The target is the ethyl tert-butyl ether degradation protein EthD from Sphingomonadales.

Target sequence: MAKLIVYYPRHEGHKFDRDYYKGTHMDVVNDAWGPHGLTGADVSWPYDDSQPFACLVALNFGSQDEIDAALGSPGTPGVLADVARFTDIEPAIYRTA

Starting minibinder sequence: QVEEIIENAIERFARRFERYDERFREIVEEWMEAIRRWMRAFFEEFMRRNRDGREEEEEIERSIMRAFRLFFRWFENLLRNRARRRRR

Folding the sequences together gives this model.
């Protein structure tokens, strides 16, 4: 079991459409990465304005090899492109063991 | 005009990753095609919604450039991680 953490470092005046993220964007993510072992997404919202991220999601995969396959797949550009539809924050990734 | 911007951006993407191991070449090529498809679809959708105004043209360019920064960073990270794992 391996996780790909995607997080959105906030900046002053940033935008983040939570409803779009939970709905449409997650559909895009599931369509792109479901074939490569994505089994779930655990979305976390910041507790208050002092937190460093506007959003953090833990994407569950069966292995690091599946994460590699997902990220390298032709669906990934579409996932990254969809980001502009809900935020102006540049997402970052953190891979867990 | 936008097609030229897209093709120039794709060429820069390809050149930046040209020196990676040939084993990753298929992944690079697949990503380039996916990026090209996405860019054309994004442009067509954006123009269909509203075509007038300087503000919209500048917004399209900014969106394209942001998308390419994401593509560069995420793809570079992917290749770097795969190279590291193979050298273990």
């Amino acid at each position: 079991m391996a996780k790909l953490i995607v997080y959105y470092p906030r900046h002053e005046g940033h935008k983040f459409d939570r409803d779009y993220y939970k709905g449409t964007h997650m559909d895009v993510v599931n369509d792109a990465w479901g074939p490569h072992g994505l089994t779930g997404a655990d979305v976390s919202w910041p507790y208050d304005d002092s937190q460093p991220f506007a959003c953090l999601v833990a994407l569950n995969f069966g292995s690091q090899d599946e994460i590699d396959a997902a990220l390298g797949s032709p669906g990934t550009p579409g996932v990254l492109a969809d980001v502009a539809r809900f935020t102006d924050i540049e997402p970052a990734i953190y891979r867990t063991a | 005009q936008v097609e030229e911007i897209i093709e120039n951006a794709i060429e820069r993407f390809a050149r930046r990753f040209e020196r990676y191991d040939e084993r990753f070449r298929e992944i690079v090529e697949e990503w380039m095609e996916a990026i090209r498809r996405w860019m054309r679809a994004f442009f067509e959708e954006f123009m269909r919604r509203n075509r007038d105004g300087r503000e919209e043209e500048e917004e399209i360019e900014r969106s394209i450039m942001r998308a390419f920064r994401l593509f560069f960073r995420w793809f570079e990270n992917l290749l770097r991680n795969r190279a590291r794992r193979r050298r273990r």

All complexes described here are modeled, and all binding outcomes are predicted from them rather than measured.

The first step is L70→E, in the binder's third helix, where leucine rests against the target's loop residues E90 and P91. The variant is far less likely to bind, by the model, and is dropped. It has no reliable pose, so its contacts cannot be read. A plausible reason is that a negative charge replaces a nonpolar side chain right beside the target's acidic E90.

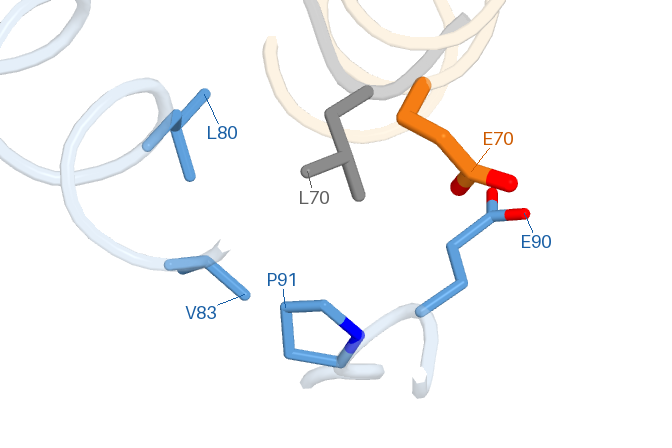
L70→E, with the variant laid onto the earlier design's pose, showing the old side chain in gray, the new one in orange and target L80, V83, E90 and P91 in blue. Only one of the repeated predictions is pictured each time, with dashes for its possible hydrogen bonds; the description keeps to bonds found in a majority of the models.

Step 2 makes A67→L in the same helix, where alanine has no consistent contact with the target. The substitution is computed to be favorable, and this becomes the best design so far. Leucine reaches the target's helical A81, while the binder's R85 gains a contact with target Q64. The longer side chain probably covers nonpolar surface that alanine is too short to reach.

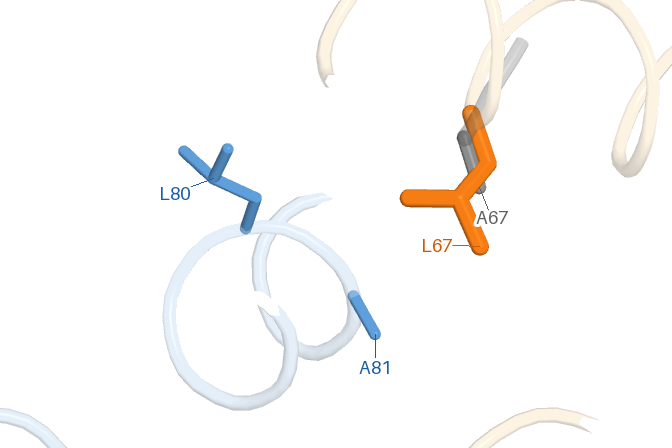
A67→L beside target L80 and A81.

Step 3 tries L70→E on the design carrying L67, in which L70 lies against target L80 as well as E90 and P91. The result is computed to be strongly unfavorable, and leucine stays. Glutamate only grazes those residues, and binder R85 loses its contact with target Q64. Lost hydrophobic packing and repulsion from E90 are both likely costs, and the leucine at 67 does not make up for them.

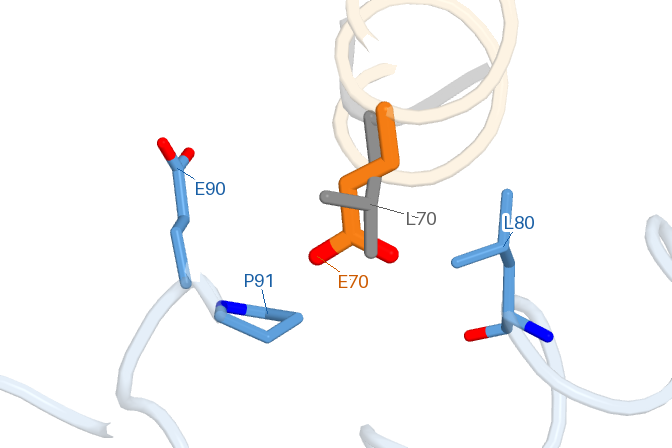
L70→E with target L80, E90 and P91.

In step 4, R73→H replaces a third-helix arginine that forms a salt bridge with target E90. By the model, the variant is about as likely to bind as the best design so far, and it is not kept. Histidine makes a hydrogen bond to E90, which suggests that a polar contact can serve here without a full positive charge.

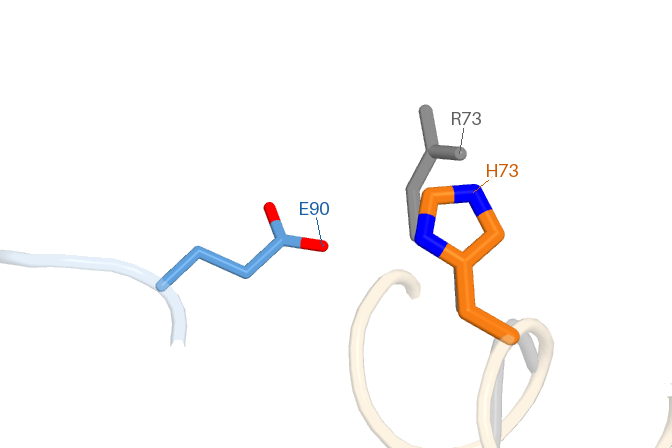
R73→H next to target E90.

Step 5, W38→A, removes a large ring from the binder's second helix, where it covers target P77 and G78. The computed effect is neutral, and tryptophan is retained. Alanine still touches P77 but no longer G78. The extra surface under the ring apparently adds little, so the size of a side chain is a poor guide to its importance.

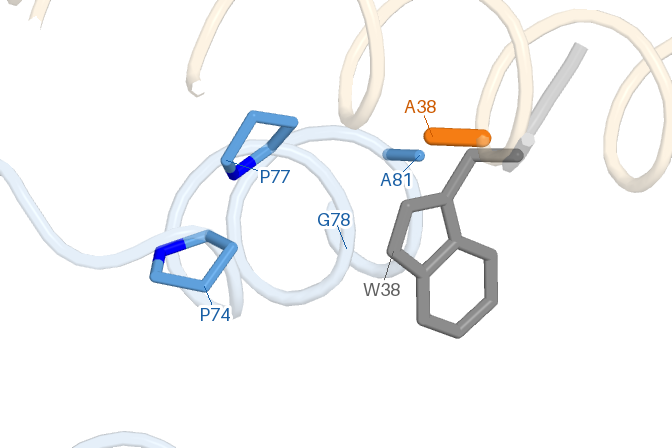
W38→A with target P74, P77, G78 and A81.

Step 6 returns to the arginine paired with target E90, this time with R73→Q. The model finds no real change in the likelihood of binding, and R73 stays. Glutamine scarcely reaches E90, binder R66 now leans on that residue, and binder L70 loses contact with target L80. Together with the histidine variant, this implies that the salt bridge from position 73 is dispensable, perhaps because other binder arginines lie nearby.

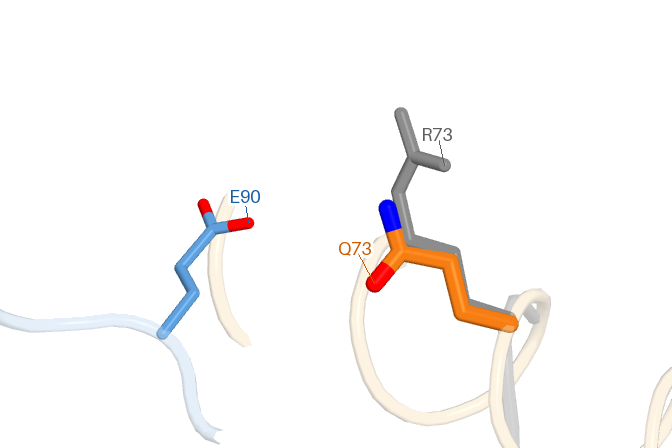
R73→Q next to target E90.

In step 7, L70→F puts an aromatic ring in place of the leucine lying against target L80, E90 and P91. This design is much less likely to bind, by the model, and is set aside. Phenylalanine keeps E90 and P91 but meets V83 instead of L80, and the contact between binder R85 and target Q64 disappears. Since both glutamate and phenylalanine fare badly, the site seems to require leucine's size and shape as well as its nonpolar character.

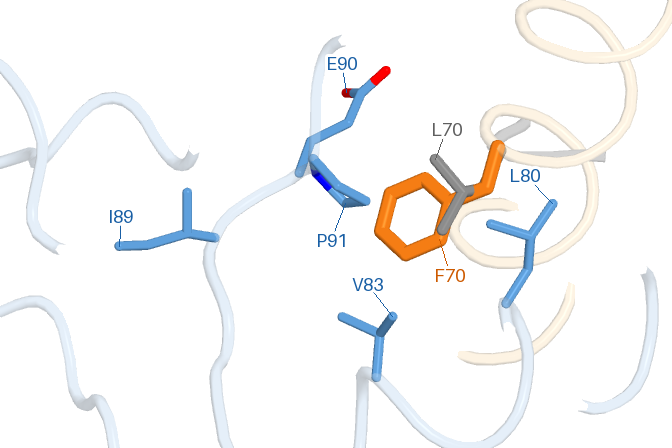
L70→F among target L80, V83, I89, E90 and P91.

Step 8 is N81→D, at a third-helix asparagine that just brushes R95 on a target strand. It is computed to be neither favorable nor unfavorable and is not carried forward. Aspartate does form a salt bridge with R95. Such a pair may gain little overall, because both charges give up some contact with water to make it.

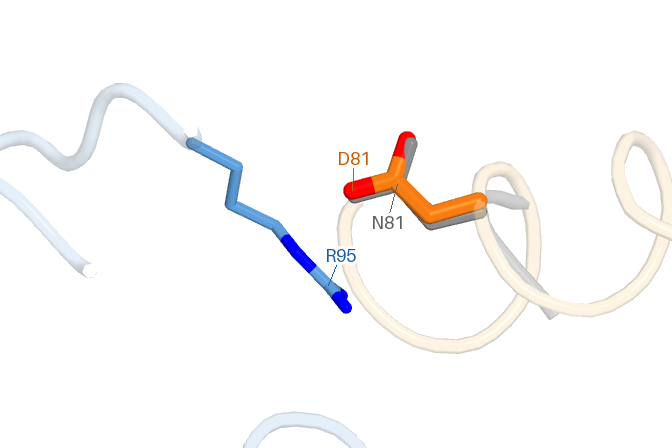
N81→D facing target R95.

Step 9 shortens an acidic side chain in the second helix with E45→D. The glutamate pairs with the target's R85 in the starting design but has no stable contact in the best design so far. By the model, the variant is more likely to bind, and D45 is carried forward alongside L67. Aspartate makes only a glancing contact with target R85, so the contacts do not explain the gain.

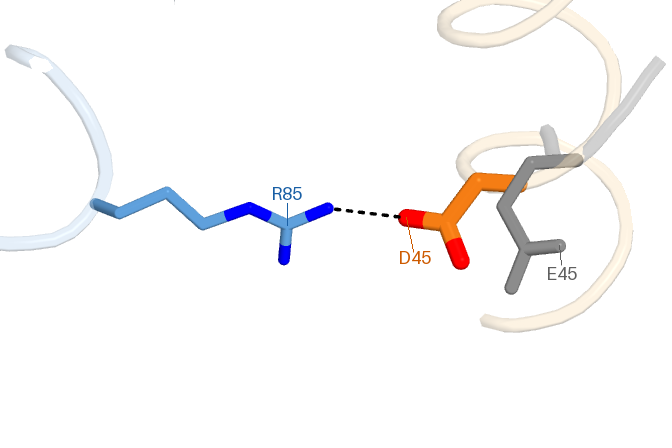
E45→D near the target's R85.

Step 10, R69→K, exchanges one positive residue for another in the third helix, where the arginine forms a salt bridge with target E90. The exchange is computed to be unfavorable, and arginine stays. Lysine keeps the bridge, though binder I27 loses its contact with target G72. Arginine's broad guanidinium group may suit the site better than lysine's compact amine, but the contacts give no clear cause.

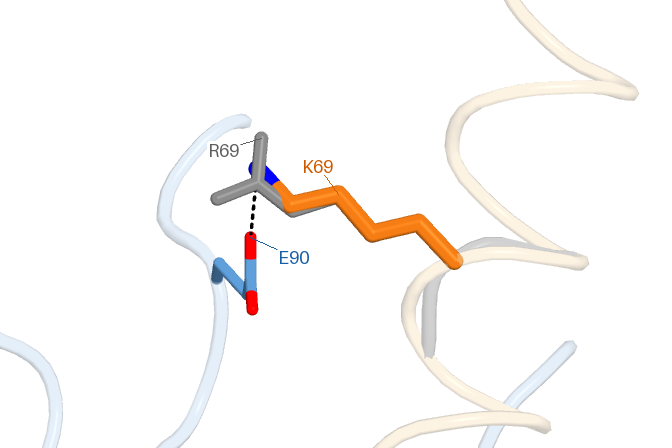
R69→K next to target E90.

In step 11, A34→M enlarges a second-helix residue that sits against the target's P74 and P77. Binding becomes far less likely, by the model, and alanine is kept. Methionine touches target G72 instead of the prolines. Binder W31 loses its hydrogen bonds to the backbone of target L71 and G72, and binder I27 leaves G72, although binder L67 gains target L80. There is probably too little room over the prolines, so the longer side chain shifts the binder and disturbs its neighbors.

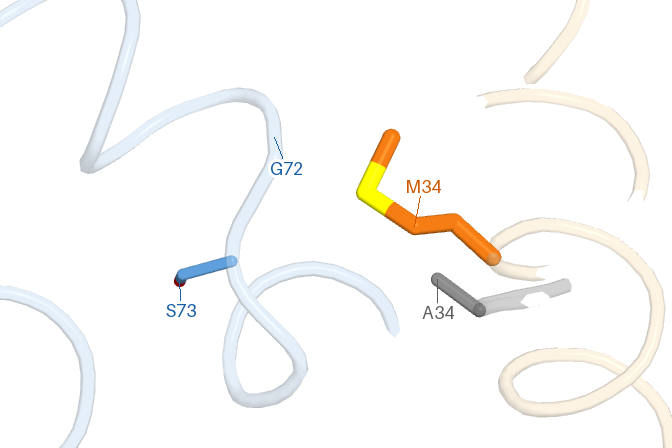
A34→M, with the old binder laid onto the new pose and target G72 and S73 drawn.

Step 12 makes R82→H toward the end of the third helix, where arginine lies against the target's helical D68 without forming a salt bridge. This substitution is computed to be unfavorable and is discarded. Histidine hardly touches D68, while binder W74 picks up a contact with target W33. The short, rigid ring likely cannot reproduce the packing that arginine's flexible chain provides.

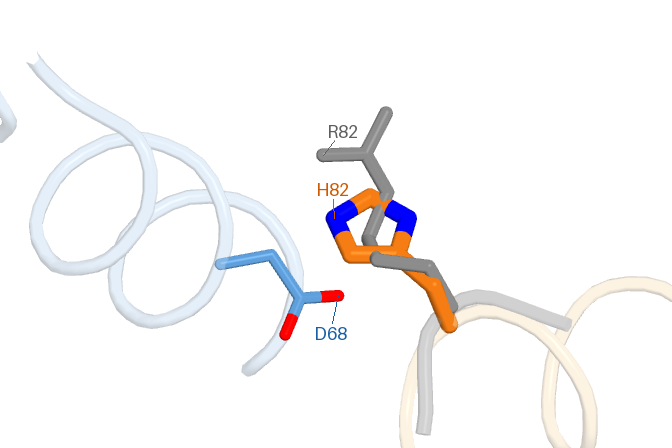
R82→H beside target D68.

Step 13 replaces the same arginine, still resting on target D68, through R82→L. The design is more likely to bind, by the model, and L82 joins L67 and D45 in the best design so far. Leucine preserves the packing that histidine gives up, so close contact seems to matter more here than charge, even beside an acid. Leucine's readiness to form a helix may also help. Binder I27 again loses target G72, which suggests that this contact is not essential.

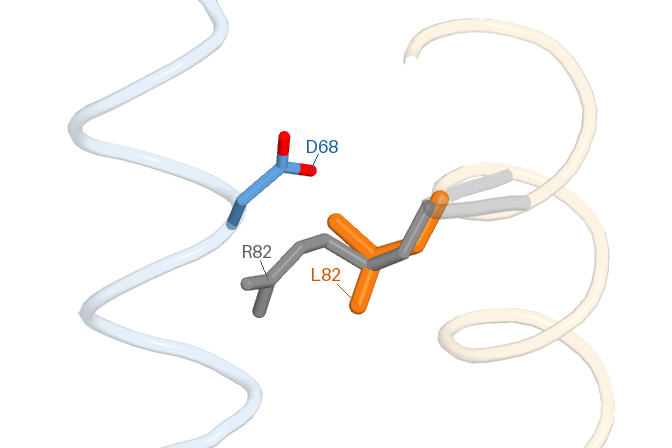
R82→L beside target D68.

Step 14, V28→A, trims a second-helix residue that makes no lasting contact with the target. The outcome is computed to be unfavorable, so valine remains. Alanine does not contact the target either, while binder I27 regains target G72 and binder W31 reaches target L80. These added contacts do not account for the setback. Valine may instead support the binder's own fold.

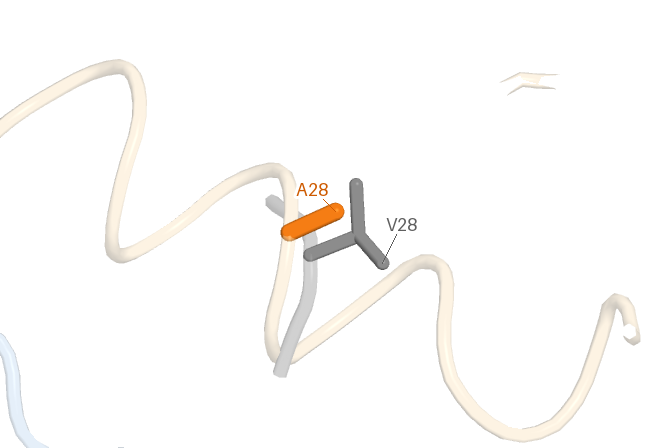
V28→A, with no target residue close enough to be drawn.

In step 15, F71→M replaces the third-helix ring that presses on target P77 and L80. The model rates the variant much less likely to bind, and it is dropped. Methionine touches the same residues, and binder D45 even gains a salt bridge with target R85. Having the same neighbors need not mean fitting them equally well: a flat, rigid ring probably covers the proline and leucine better than a thin, flexible chain.

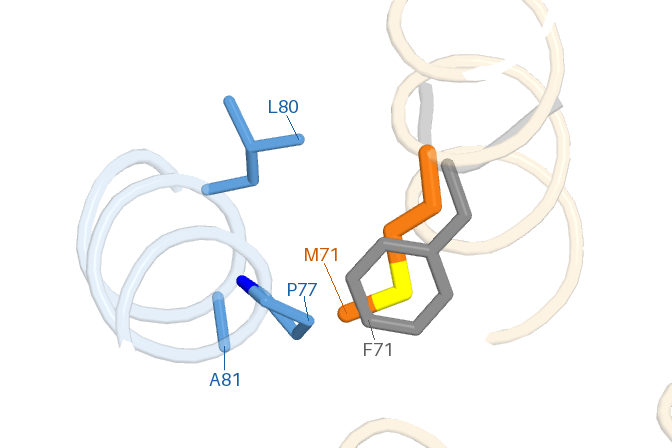
F71→M with target P77, L80 and A81.

Step 16 is N81→V, at the asparagine in light contact with target R95. The computed likelihood of binding stays about the same, and asparagine is retained. Valine merely skims target D68 and R95. With amide, acidic and nonpolar side chains faring alike, this position appears to be a tolerant edge of the interface.

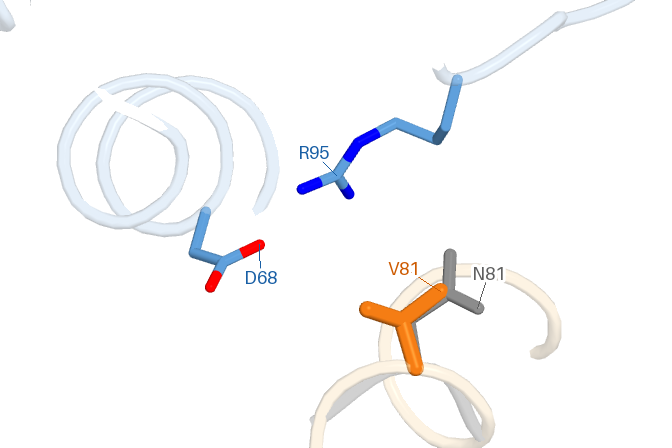
N81→V with target D68 and R95.

Step 17 makes N77→F in the third helix, where asparagine only just reaches the target's strand residue I93. The substitution is computed to be roughly neutral and is not adopted. Phenylalanine settles against target L71, I93 and R95. Binder W74 gains a contact with target W33 but loses its hydrogen bond to the backbone of target P91. The new packing may be offset by the loss of that bond.

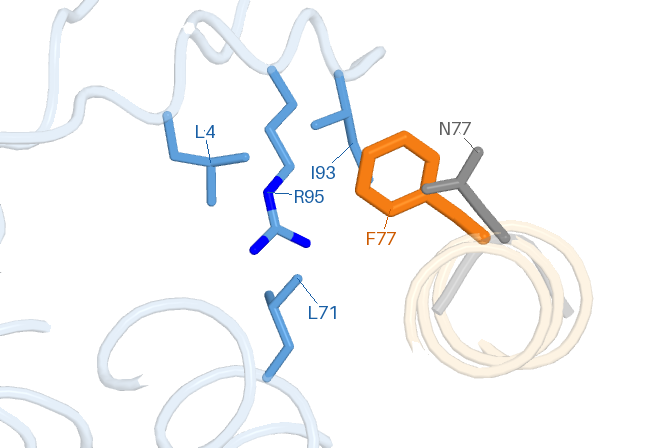
N77→F among target L4, L71, I93 and R95.

The best design overall carries E45→D/A67→L/R82→L. By the model, it is far more likely to bind than the starting design, and its interface is predicted with confidence.

Final sequence: QVEEIIENAIERFARRFERYDERFREIVEEWMEAIRRWMRAFFEDFMRRNRDGREEEEEIERSIMRLFRLFFRWFENLLRNLARRRRR

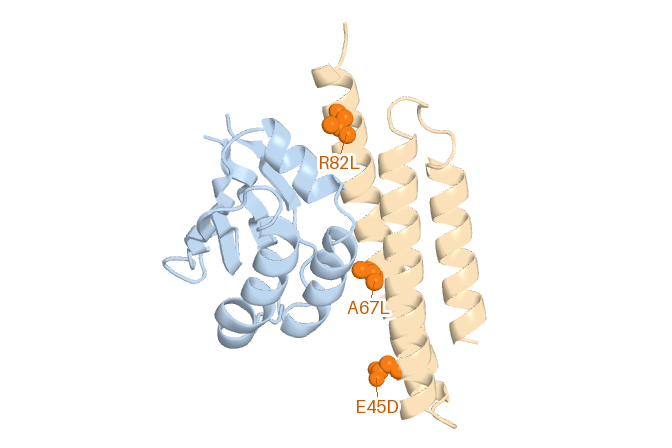
The whole final complex, with the target in pale blue, the binder in pale orange and the side chains that differ from the start as orange spheres.

The predictions favor a binder that covers this target's nonpolar surface with closely fitted side chains from its second and third helices. Binder W74 lies against target V6, L71, L80, P91 and I93 and hydrogen bonds to the P91 backbone. Binder W31 lies over target G72, T76 and P77 and hydrogen bonds to the backbone of L71 and G72. Both look like anchors, although neither is tested by substitution. Around them, the model prefers the aromatic F71 on target P77 and L80, leucine at 70 on target L80 and P91, leucine at 67 on target L80 and A81, and a small alanine at 34 over the target's P74 and P77.

Toward the edges, the predictions favor leucine at 82 against target D68 and arginine at 69 opposite target E90. The binder's R85, also untested, pairs with target D65 and D68, though it lies near the like charge of target R95. Aspartate at 45 and valine at 28 are preferred for reasons the contacts leave open, while binder positions 38, 73, 77 and 81 tolerate the substitutions tried. The changes most strongly disfavored are an acid or an aromatic ring at 70, added bulk at 34 and loss of the ring at 71. An extra salt bridge or contact does not by itself improve predicted binding, and the fit of the central side chains appears to count for more.